# Design review of a minibinder against a Terriglobia DinB family protein

The target was a DinB family protein from Terriglobia.

Target sequence: MDLTVHFQLLARYNRIANERLYSTCACLNDAEYRKQRPGSFGSIHGLLNHILLGDRRWMGLFEEGQRATPPLGQILYDDFASLRSARVREDARIEAFFSDLDVGFWGRSFPYTNNQGKDYIESAHVACSHLFNHQTHHRGQVHIMLSQAEVAPPALDLHRIINP

Starting binder sequence: GPEVAELQKQLDAVLRGEIEGLPPDAQMAIMQGQYKAARKLARATDDPDDRAELEEMADILYELIQKHAEEVYNR

Here is the predicted structure of the unmutated complex.
């Protein structure tokens, strides 16, 4: 299996999944978007910001060698429209990264320090797997919150998005 | 009930294609609004026939919403 081709597929799925998720979230009024609910990061608003923060941390490490460590619950964009625009740009950045990827990338490892001061070294394969796994994990949390807000949640099955 | 009839009229307009000229996000907002209204009214009604009709409308809207998202985002 060619790892570059595999992660290109995951990047394409990720963009479409986010387009569907955000188009659904756009139908929420502000109170539902910000409503505190049980679970990580408090609200749909908090979760969507956290997903983007996670992506920026990994992409910064891959492309720039720099990994910011803001609080994990930091709100990057308070209003939905600004956050949605940033999501679109980040998804385009992620797709471009994997489409232009040098074959030597898969031999790299990425040292970093987490928010608790613990040092790690991640292989490229594990870091890229976590980039998409982290998004999928938190998209699932948003998906159930949309159901609780009585909005029809998007269909996010990977195999149906890739092969409709 | 008259609320059920009004929702059915709105859904019928969607099924006839009357919103197809609107931007994709406006179409989504209309269908999601009808879906939410049908679900809320189904919870509030005591009449089992009205409840069943509202639940069927919500199911139809769910499928329309998923099809719309597929058409817009899968090209």
């Amino acid at each position: 299996m060619d790892l570059t081709v595999h992660f290109q597929l995951l990047a394409r799925y990720n963009r479409i999944a986010n387009e569907r998720l955000y188009s659904t979230c756009a139908c929420l009024n502000d109170a539902e978007y910000r409503k505190q609910r049980p679970g990580s990061f408090g609200s749909i608003h908090g979760l969507l910001n956290h997903i983007l923060l996670g992506d920026r941390r990994w992409m910064g490490l891959f492309e720039e060698g720099q990994r910011a460590t803001p609080p994990l619950g930091q709100i990057l964009y308070d209003d939905f429209a600004s956050l949605r625009s940033a999501r679109v740009r980040e998804d385009a950045r992620i797709e471009a990264f994997f489409s232009d990827l040098d074959v030597g990338f898969w031999g790299r490892s990425f040292p970093y320090t987490n928010n608790q001061g613990k040092d790690y070294i991640e292989s490229a394969h594990v870091a890229c797997s976590h980039l998409f796994n982290h998004q999928t994990h938190h998209r699932g949390q948003v998906h159930i919150m949309l159901s609780q807000a009585e909005v029809a949640p998007p269909a996010l099955d990977l195999h149906r998005i890739i092969n409709p | 009930g008259p609320e059920v009839a009004e929702l059915q009229k709105q859904l019928d307009a969607v099924l006839r294609g009357e919103i197809e000229g609107l931007p994709p996000d406006a179409q989504m907002a209309i269908m999601q609004g009808q879906y939410k209204a049908a679900r809320k009214l189904a919870r509030a009604t005591d009449d089992p026939d009205d409840r069943a009709e509202l639940e069927e409308m919500a199911d139809i809207l769910y499928e329309l919403i998923q099809k719309h998202a597929e058409e817009v985002y899968n090209r």

All structures and outcomes described here were computed, and none has been tested experimentally.

## p.Gln32Asn, p.Arg39Leu, p.Lys40Arg and p.Ile65Val

Against the starting design, this variant's predicted binding was judged worse. Binder Gln32 had rested against target Cys27, Val151 and Ala152 and hydrogen-bonded to the Ala152 backbone. Binder Ile65 also met Ala152, whereas Arg39 and Lys40 made little contact. The variant could not be placed reliably. Shortening two side chains around Ala152 may have loosened the fit, and the starting sequence remained the working design.

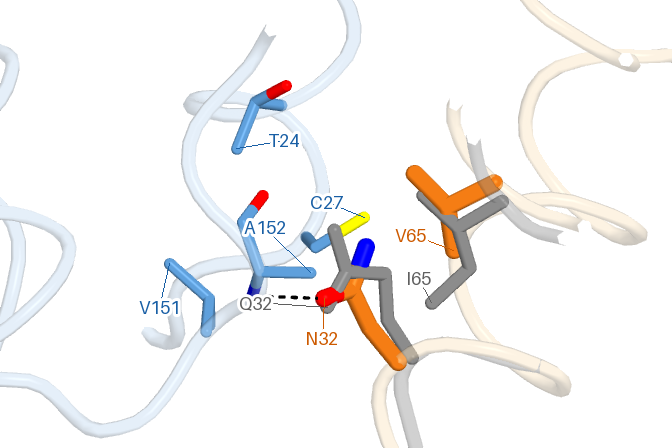
Binder p.Gln32Asn and p.Ile65Val with target Cys27, Val151 and Ala152, showing old side chains in gray, new ones in orange and target residues in blue. Only one of the repeated predictions is pictured each time, with dashes for its possible hydrogen bonds; some don't hold up in repeat predictions, and the text doesn't count them.

## p.Ile65Arg and p.Tyr73Trp

The modelled interaction suffered with this pair, which was dropped. Binder Ile65, in helix 3, had touched target Ala152, and binder Tyr73, in the following loop, had lain against target Glu19 and Ser23. Both replacements were bulkier and perhaps harder to accommodate, but no dependable binding arrangement emerged to show this.

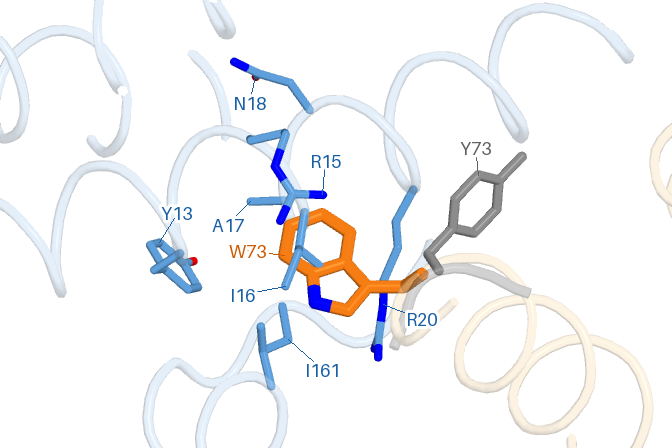
Binder p.Tyr73Trp, overlaid on the earlier design's pose, with target Arg15, Ile16 and Arg20.

## p.Lys40Leu, p.Ile65Arg, p.Gln66Met and p.Glu70Tyr

With these four substitutions, predicted binding got worse, and none was kept. Binder Gln66 had hydrogen-bonded to the backbone of target Pro153 and Ala155, a role methionine cannot fill. That was one plausible cause, although binder Lys40, Ile65 and Glu70 had also bordered target Glu150, Ala152 and Pro164, respectively. The variant's own placement was uncertain.

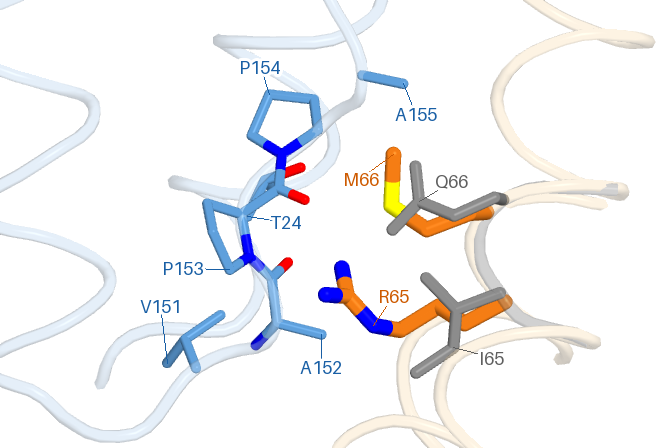
Binder p.Gln66Met and p.Ile65Arg, overlaid on the earlier design's pose, with target Val151 through Ala155.

## p.Lys40Gln and p.Asn74Gly

Compared with the working design, this variant was predicted to bind better. Binder Lys40, in helix 2, had only grazed target Glu150, whereas Gln40 hydrogen-bonded to it. In the binder's terminal loop, Asn74's hydrogen bonds to target Arg20 and the Ile161 backbone gave way to one from the Gly74 backbone to target Glu19. Either the new amide or glycine's flexibility could have helped. Both substitutions were carried forward.

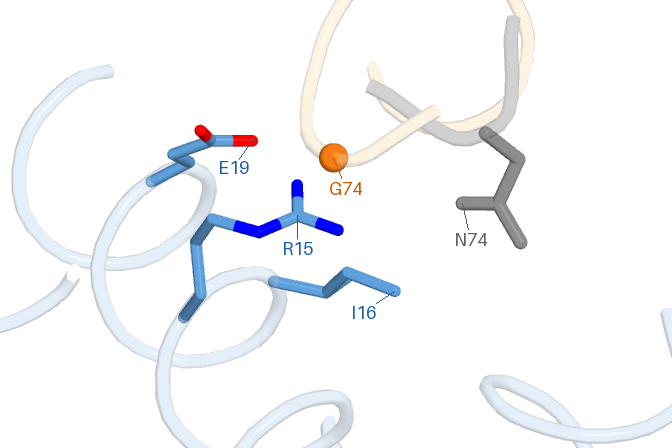
Binder p.Asn74Gly with target Arg15, Ile16 and Glu19, the old binder overlaid on the new pose.

## p.Arg43Asn and p.Gln66Tyr

The computed interaction suffered under these substitutions, so the working design stood. Binder Arg43 had formed a salt bridge with target Glu150, which neutral asparagine cannot do. Tyrosine was also an unlikely match for the backbone hydrogen bonds that binder Gln66 made to the target. Either loss could have mattered, and the new contacts were unresolved.

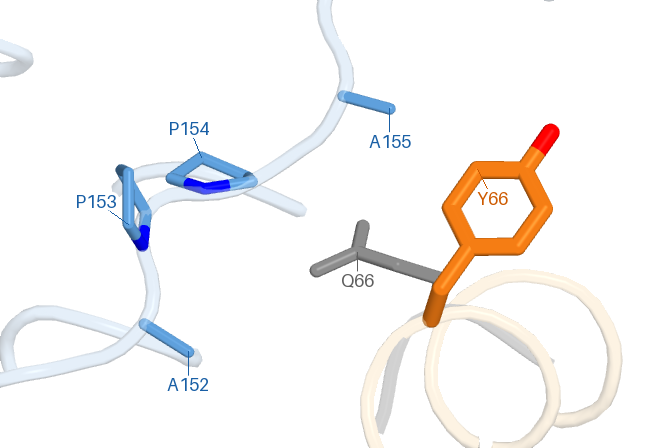
Binder p.Gln66Tyr with target Ala152 through Ala155.

## p.Gln40Arg and p.Tyr62Leu

For this pair, predicted binding got far worse, and it was set aside. Binder Gln40 had hydrogen-bonded to target Glu150, and binder Tyr62 had leaned on target Ala152. Arginine might have paired with the glutamate, but the model gave no trustworthy complex, leaving the size of the drop unexplained.

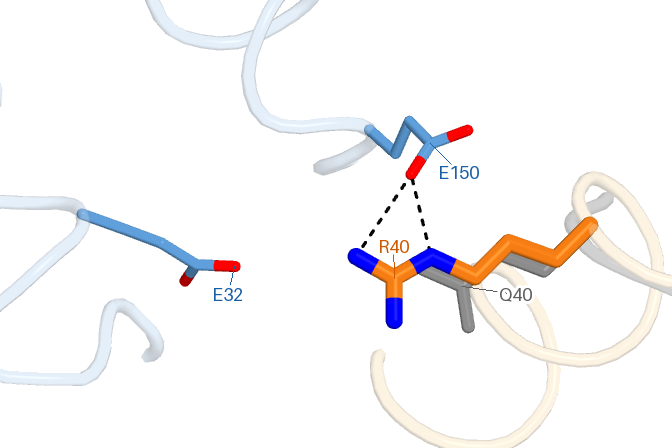
Binder p.Gln40Arg with target Glu32 and Glu150.

## p.Gln32Met and p.Gln66Val

This variant's modelled binding was judged far worse than the working design's, and it was discarded. The two binder glutamines had held the backbone of the target loop at Ala152, Pro153 and Ala155. Nonpolar side chains cannot replace those hydrogen bonds, which may be why the variant found no convincing position.

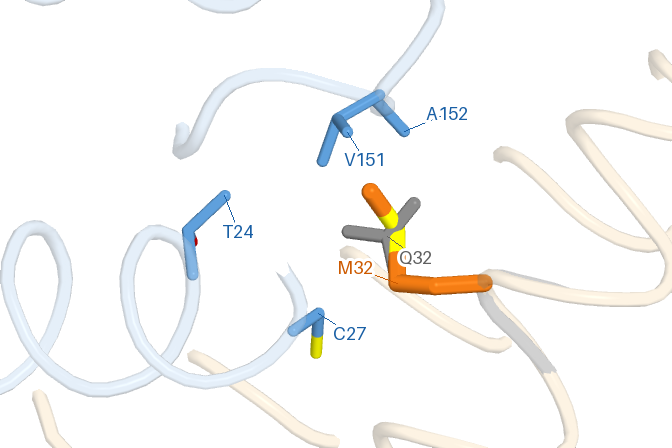
Binder p.Gln32Met, overlaid on the earlier design's pose, with target Cys27, Val151 and Ala152.

## p.Asp25Glu and p.Ala69Ile

The predicted interaction benefited greatly from this pair. Binder Ala69, in helix 3, had scarcely reached target Arg20, while Ile69 nestled against both Arg20 and Pro154. Binder Met28 gained contact with target Thr24, and binder Gln66 with Pro154.

Binder Glu25 did not retain Asp25's salt bridge to target Arg84, and Gly74 lost its bond to target Glu19. Fuller nonpolar packing probably outweighed these losses, though neither substitution was tested alone. Both entered the working design.

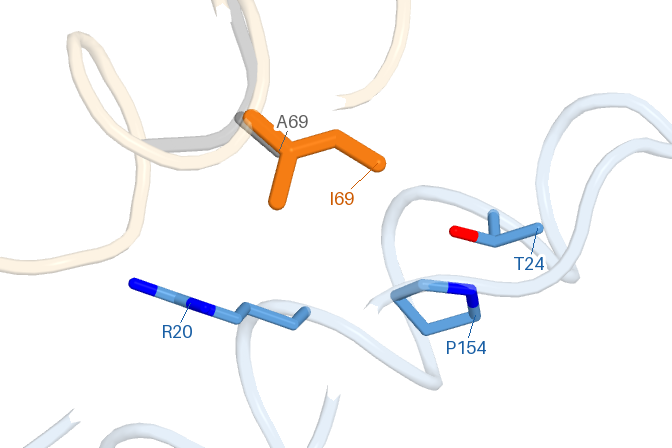
Binder p.Ala69Ile with target Arg20, Thr24 and Pro154.

## p.Tyr35Met and p.Gly74Asp

With these two substitutions, expected binding got far worse, and neither was retained. Binder Tyr35 had covered target Glu150, Val151 and Ala152, while binder Gly74 had brushed target Ile16 and Arg20. No reliable complex was obtained. Losing the broad ring or replacing a flexible glycine with an acid could each have been responsible.

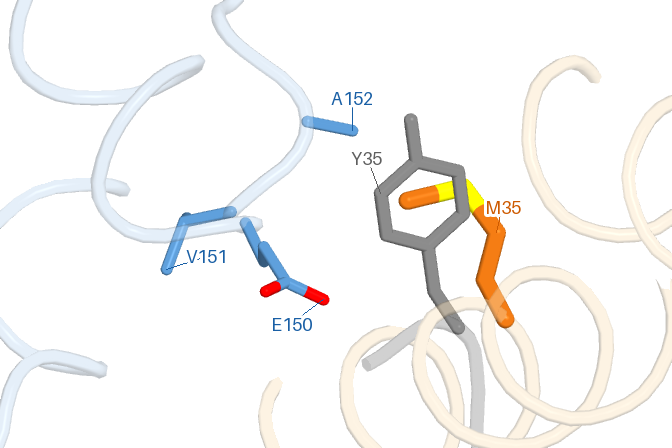
Binder p.Tyr35Met with target Glu150, Val151 and Ala152.

## p.Gln32Asn, p.Arg39Lys, p.Tyr62His and p.Arg75Gln

Set against the working design, this variant was predicted to bind far worse and was rejected. Binder Asn32 still touched target Cys27 and bonded to the Ala152 backbone, but no longer packed against Ala152. Binder Gln75 lacked Arg75's backbone hydrogen bond to target Arg15. Binder His62 kept its Ala152 contact and added a bond to the target Pro153 backbone, while Lys39 stayed peripheral. The added bond apparently did not offset the losses.

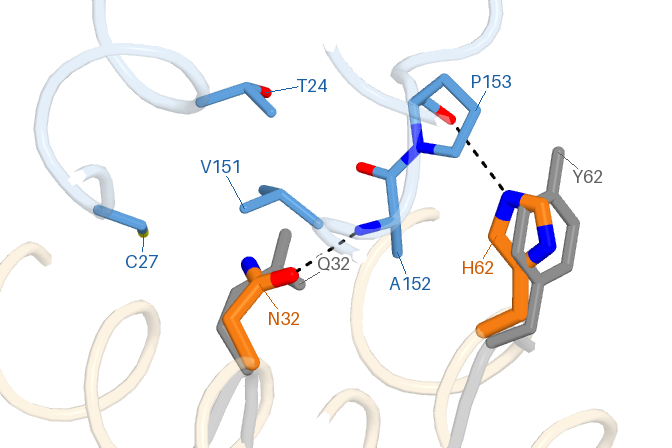
Binder p.Gln32Asn and p.Tyr62His with target Cys27, Ala152 and Pro153.

## p.Leu41Met and p.Arg43Lys

The modelled interaction was essentially unaffected by this pair. Binder position 41 had no lasting target contact with either residue, and Lys43 preserved the salt bridge to target Glu150, suggesting that either positive side chain served. The working design was left unchanged.

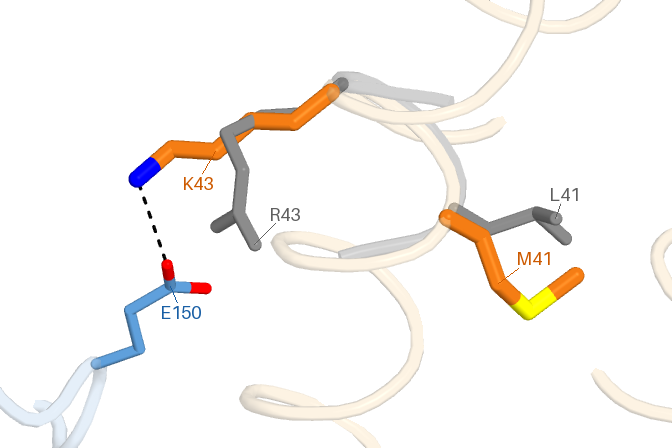
Binder p.Arg43Lys and p.Leu41Met with target Glu150.

## p.Ile69Asp and p.Gly74Glu

When it came to these two acids, predicted binding got far worse, and both were dropped. Binder Ile69 had sat against target Arg20 and Pro154, with binder Gly74 also close to Arg20. The variant's placement was unreliable, but the result suggested that this patch favored nonpolar contact over a charge partner for the arginine.

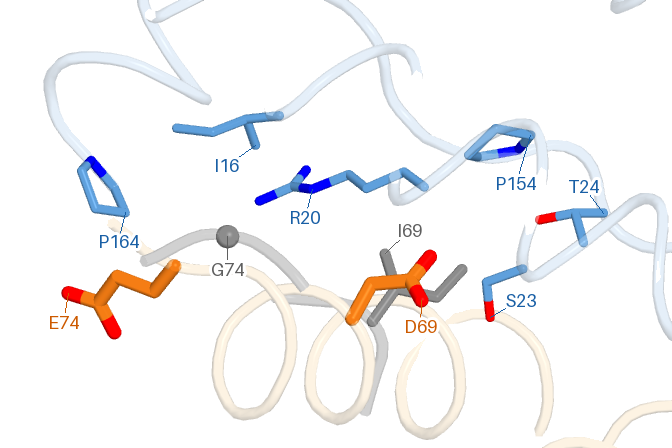
Binder p.Ile69Asp and p.Gly74Glu with target Ile16, Arg20 and Pro154.

## p.Leu15Glu, p.Arg39Lys, p.Gln40Arg and p.Ile69Ala

This variant's computed binding was judged far worse, so the working design stayed. Binder Ala69 lost target Pro154 and hardly reached Arg20, and binder Met28 parted from target Thr24. This reversal of earlier packing gains was a likely cause, which a new salt bridge from binder Arg40 to target Glu150 did not rescue. Binder Lys39 remained marginal, and Glu15, in helix 1, made no stable target contact, though it could have affected the fold.

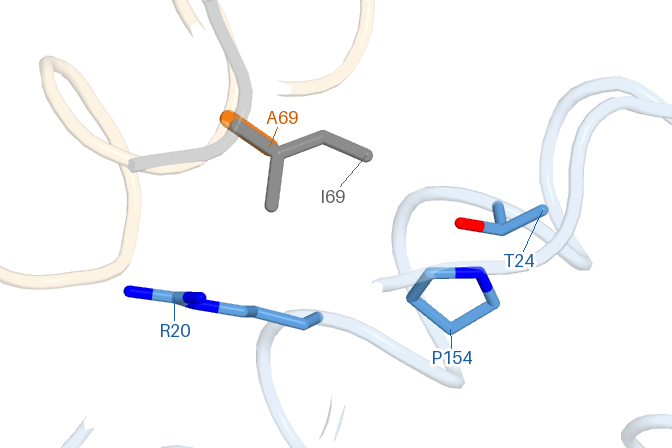
Binder p.Ile69Ala with target Arg20, Thr24 and Pro154.

## p.Arg39Lys and p.Arg43Lys

The predicted interaction was about the same with both lysines, and the variant was not adopted. Binder Lys39 lay more fully against target Glu150 than Arg39 had, and Lys43 maintained the salt bridge. Conserving the positive charges appeared sufficient.

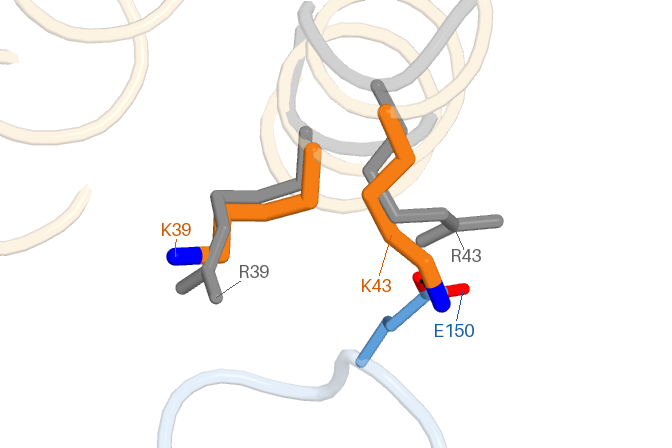
Binder p.Arg43Lys and p.Arg39Lys with target Glu150.

## p.Lys36Ile and p.Tyr73His

With this pair, modelled binding got worse, and neither was kept. Binder Lys36 had formed a salt bridge with target Glu32 and touched Glu150, whereas Ile36 met target Val151 instead. Binder Tyr73 had lain against target Arg20 and Ser23, while His73 traded Arg20 for Glu19 and hydrogen-bonded to Ser23. The lost charge pair or the smaller ring may have outweighed the new contacts.

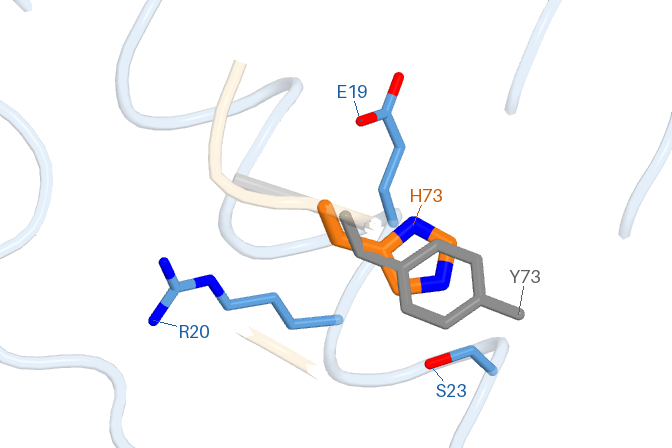
Binder p.Tyr73His with target Glu19, Arg20 and Ser23.

## p.Glu20Asp, p.Pro24Ala, p.Leu41Met and p.Arg43Lys

This variant's predicted binding was judged roughly equivalent to that of the working design, which was retained. Binder positions 20, 24 and 41 had no persistent target contact before or after, and Lys43 again paired with target Glu150, consistent with a largely undisturbed interface.

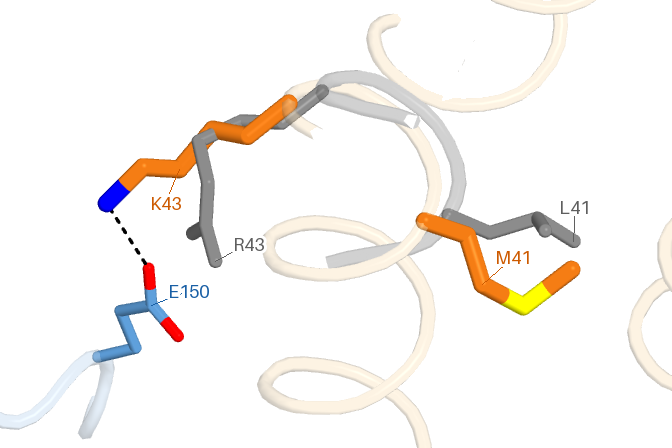
Binder p.Arg43Lys and p.Leu41Met with target Glu150.

## p.Arg39Lys, p.Arg43Lys, p.Ile69Leu and p.Glu70Arg

The computed interaction benefited from these four substitutions, and all were carried forward. Binder Leu69 kept the packing against target Arg20 and Pro154, and Lys43 kept its salt bridge. Binder Lys39 and Arg70 only skimmed target Glu150 and Arg20, respectively, while binder Tyr62 and Ile65 lost contact with target Ala152. Because the lysine pair had been neutral alone, the gain probably involved position 69 or 70, but the contacts did not explain it.

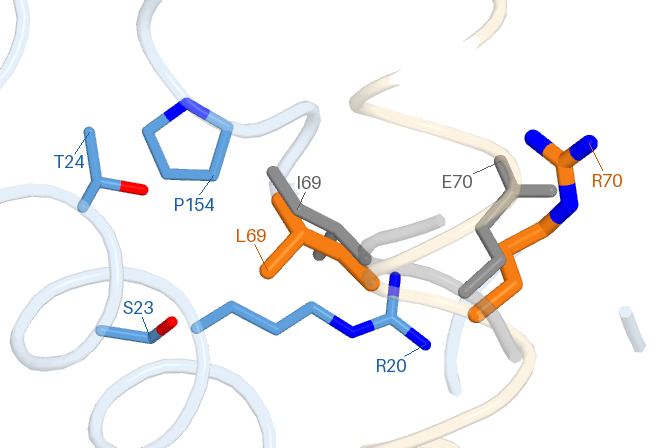
Binder p.Ile69Leu and p.Glu70Arg with target Arg20, Ser23, Thr24 and Pro154.

## The final design and what the predictions favored

That last variant was the best overall, with a confidently modelled interface and far better predicted binding than the start. It carried p.Asp25Glu, p.Arg39Lys, p.Lys40Gln, p.Arg43Lys, p.Ala69Leu, p.Glu70Arg and p.Asn74Gly.

Final binder sequence: GPEVAELQKQLDAVLRGEIEGLPPEAQMAIMQGQYKAAKQLAKATDDPDDRAELEEMADILYELIQKHLREVYGR

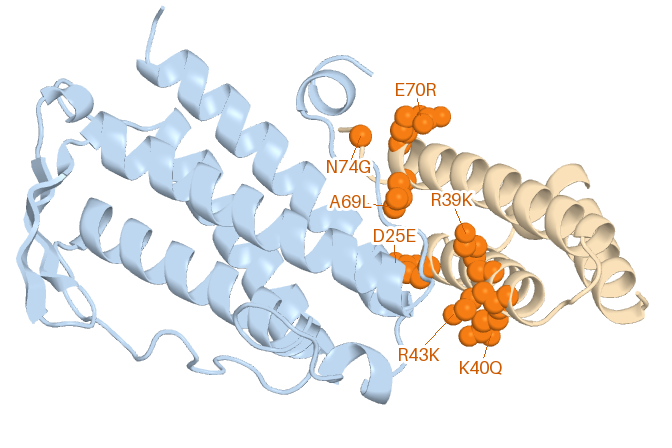
The final complex, with the target in pale blue, the binder in pale orange and side chains that differ from the start as orange spheres.

Every variant combined substitutions, so preferences at single positions remained inferences. Along the target loop from Glu150 to Ala155, the predictions favored binder glutamines at 32 and 66 to bond with the backbone, and the ring of Tyr35 for packing. Around target Glu150 and Glu32, they favored binder Lys36, Gln40 and either lysine or arginine at 43. Against the target helix bearing Arg20, they favored isoleucine or leucine at binder position 69, reaching across to target Pro154, supported by binder Met28 and Tyr73, with glycine at 74.

The predictions tolerated the substitutions tried at binder positions 20, 24 and 41. They disfavored variants that replaced binder Gln32, Tyr35, Lys36, Tyr62, Ile65, Gln66 or Tyr73, removed the charge at 43, put arginine at 40, returned to alanine at 69, or placed an acid at 69 or 74.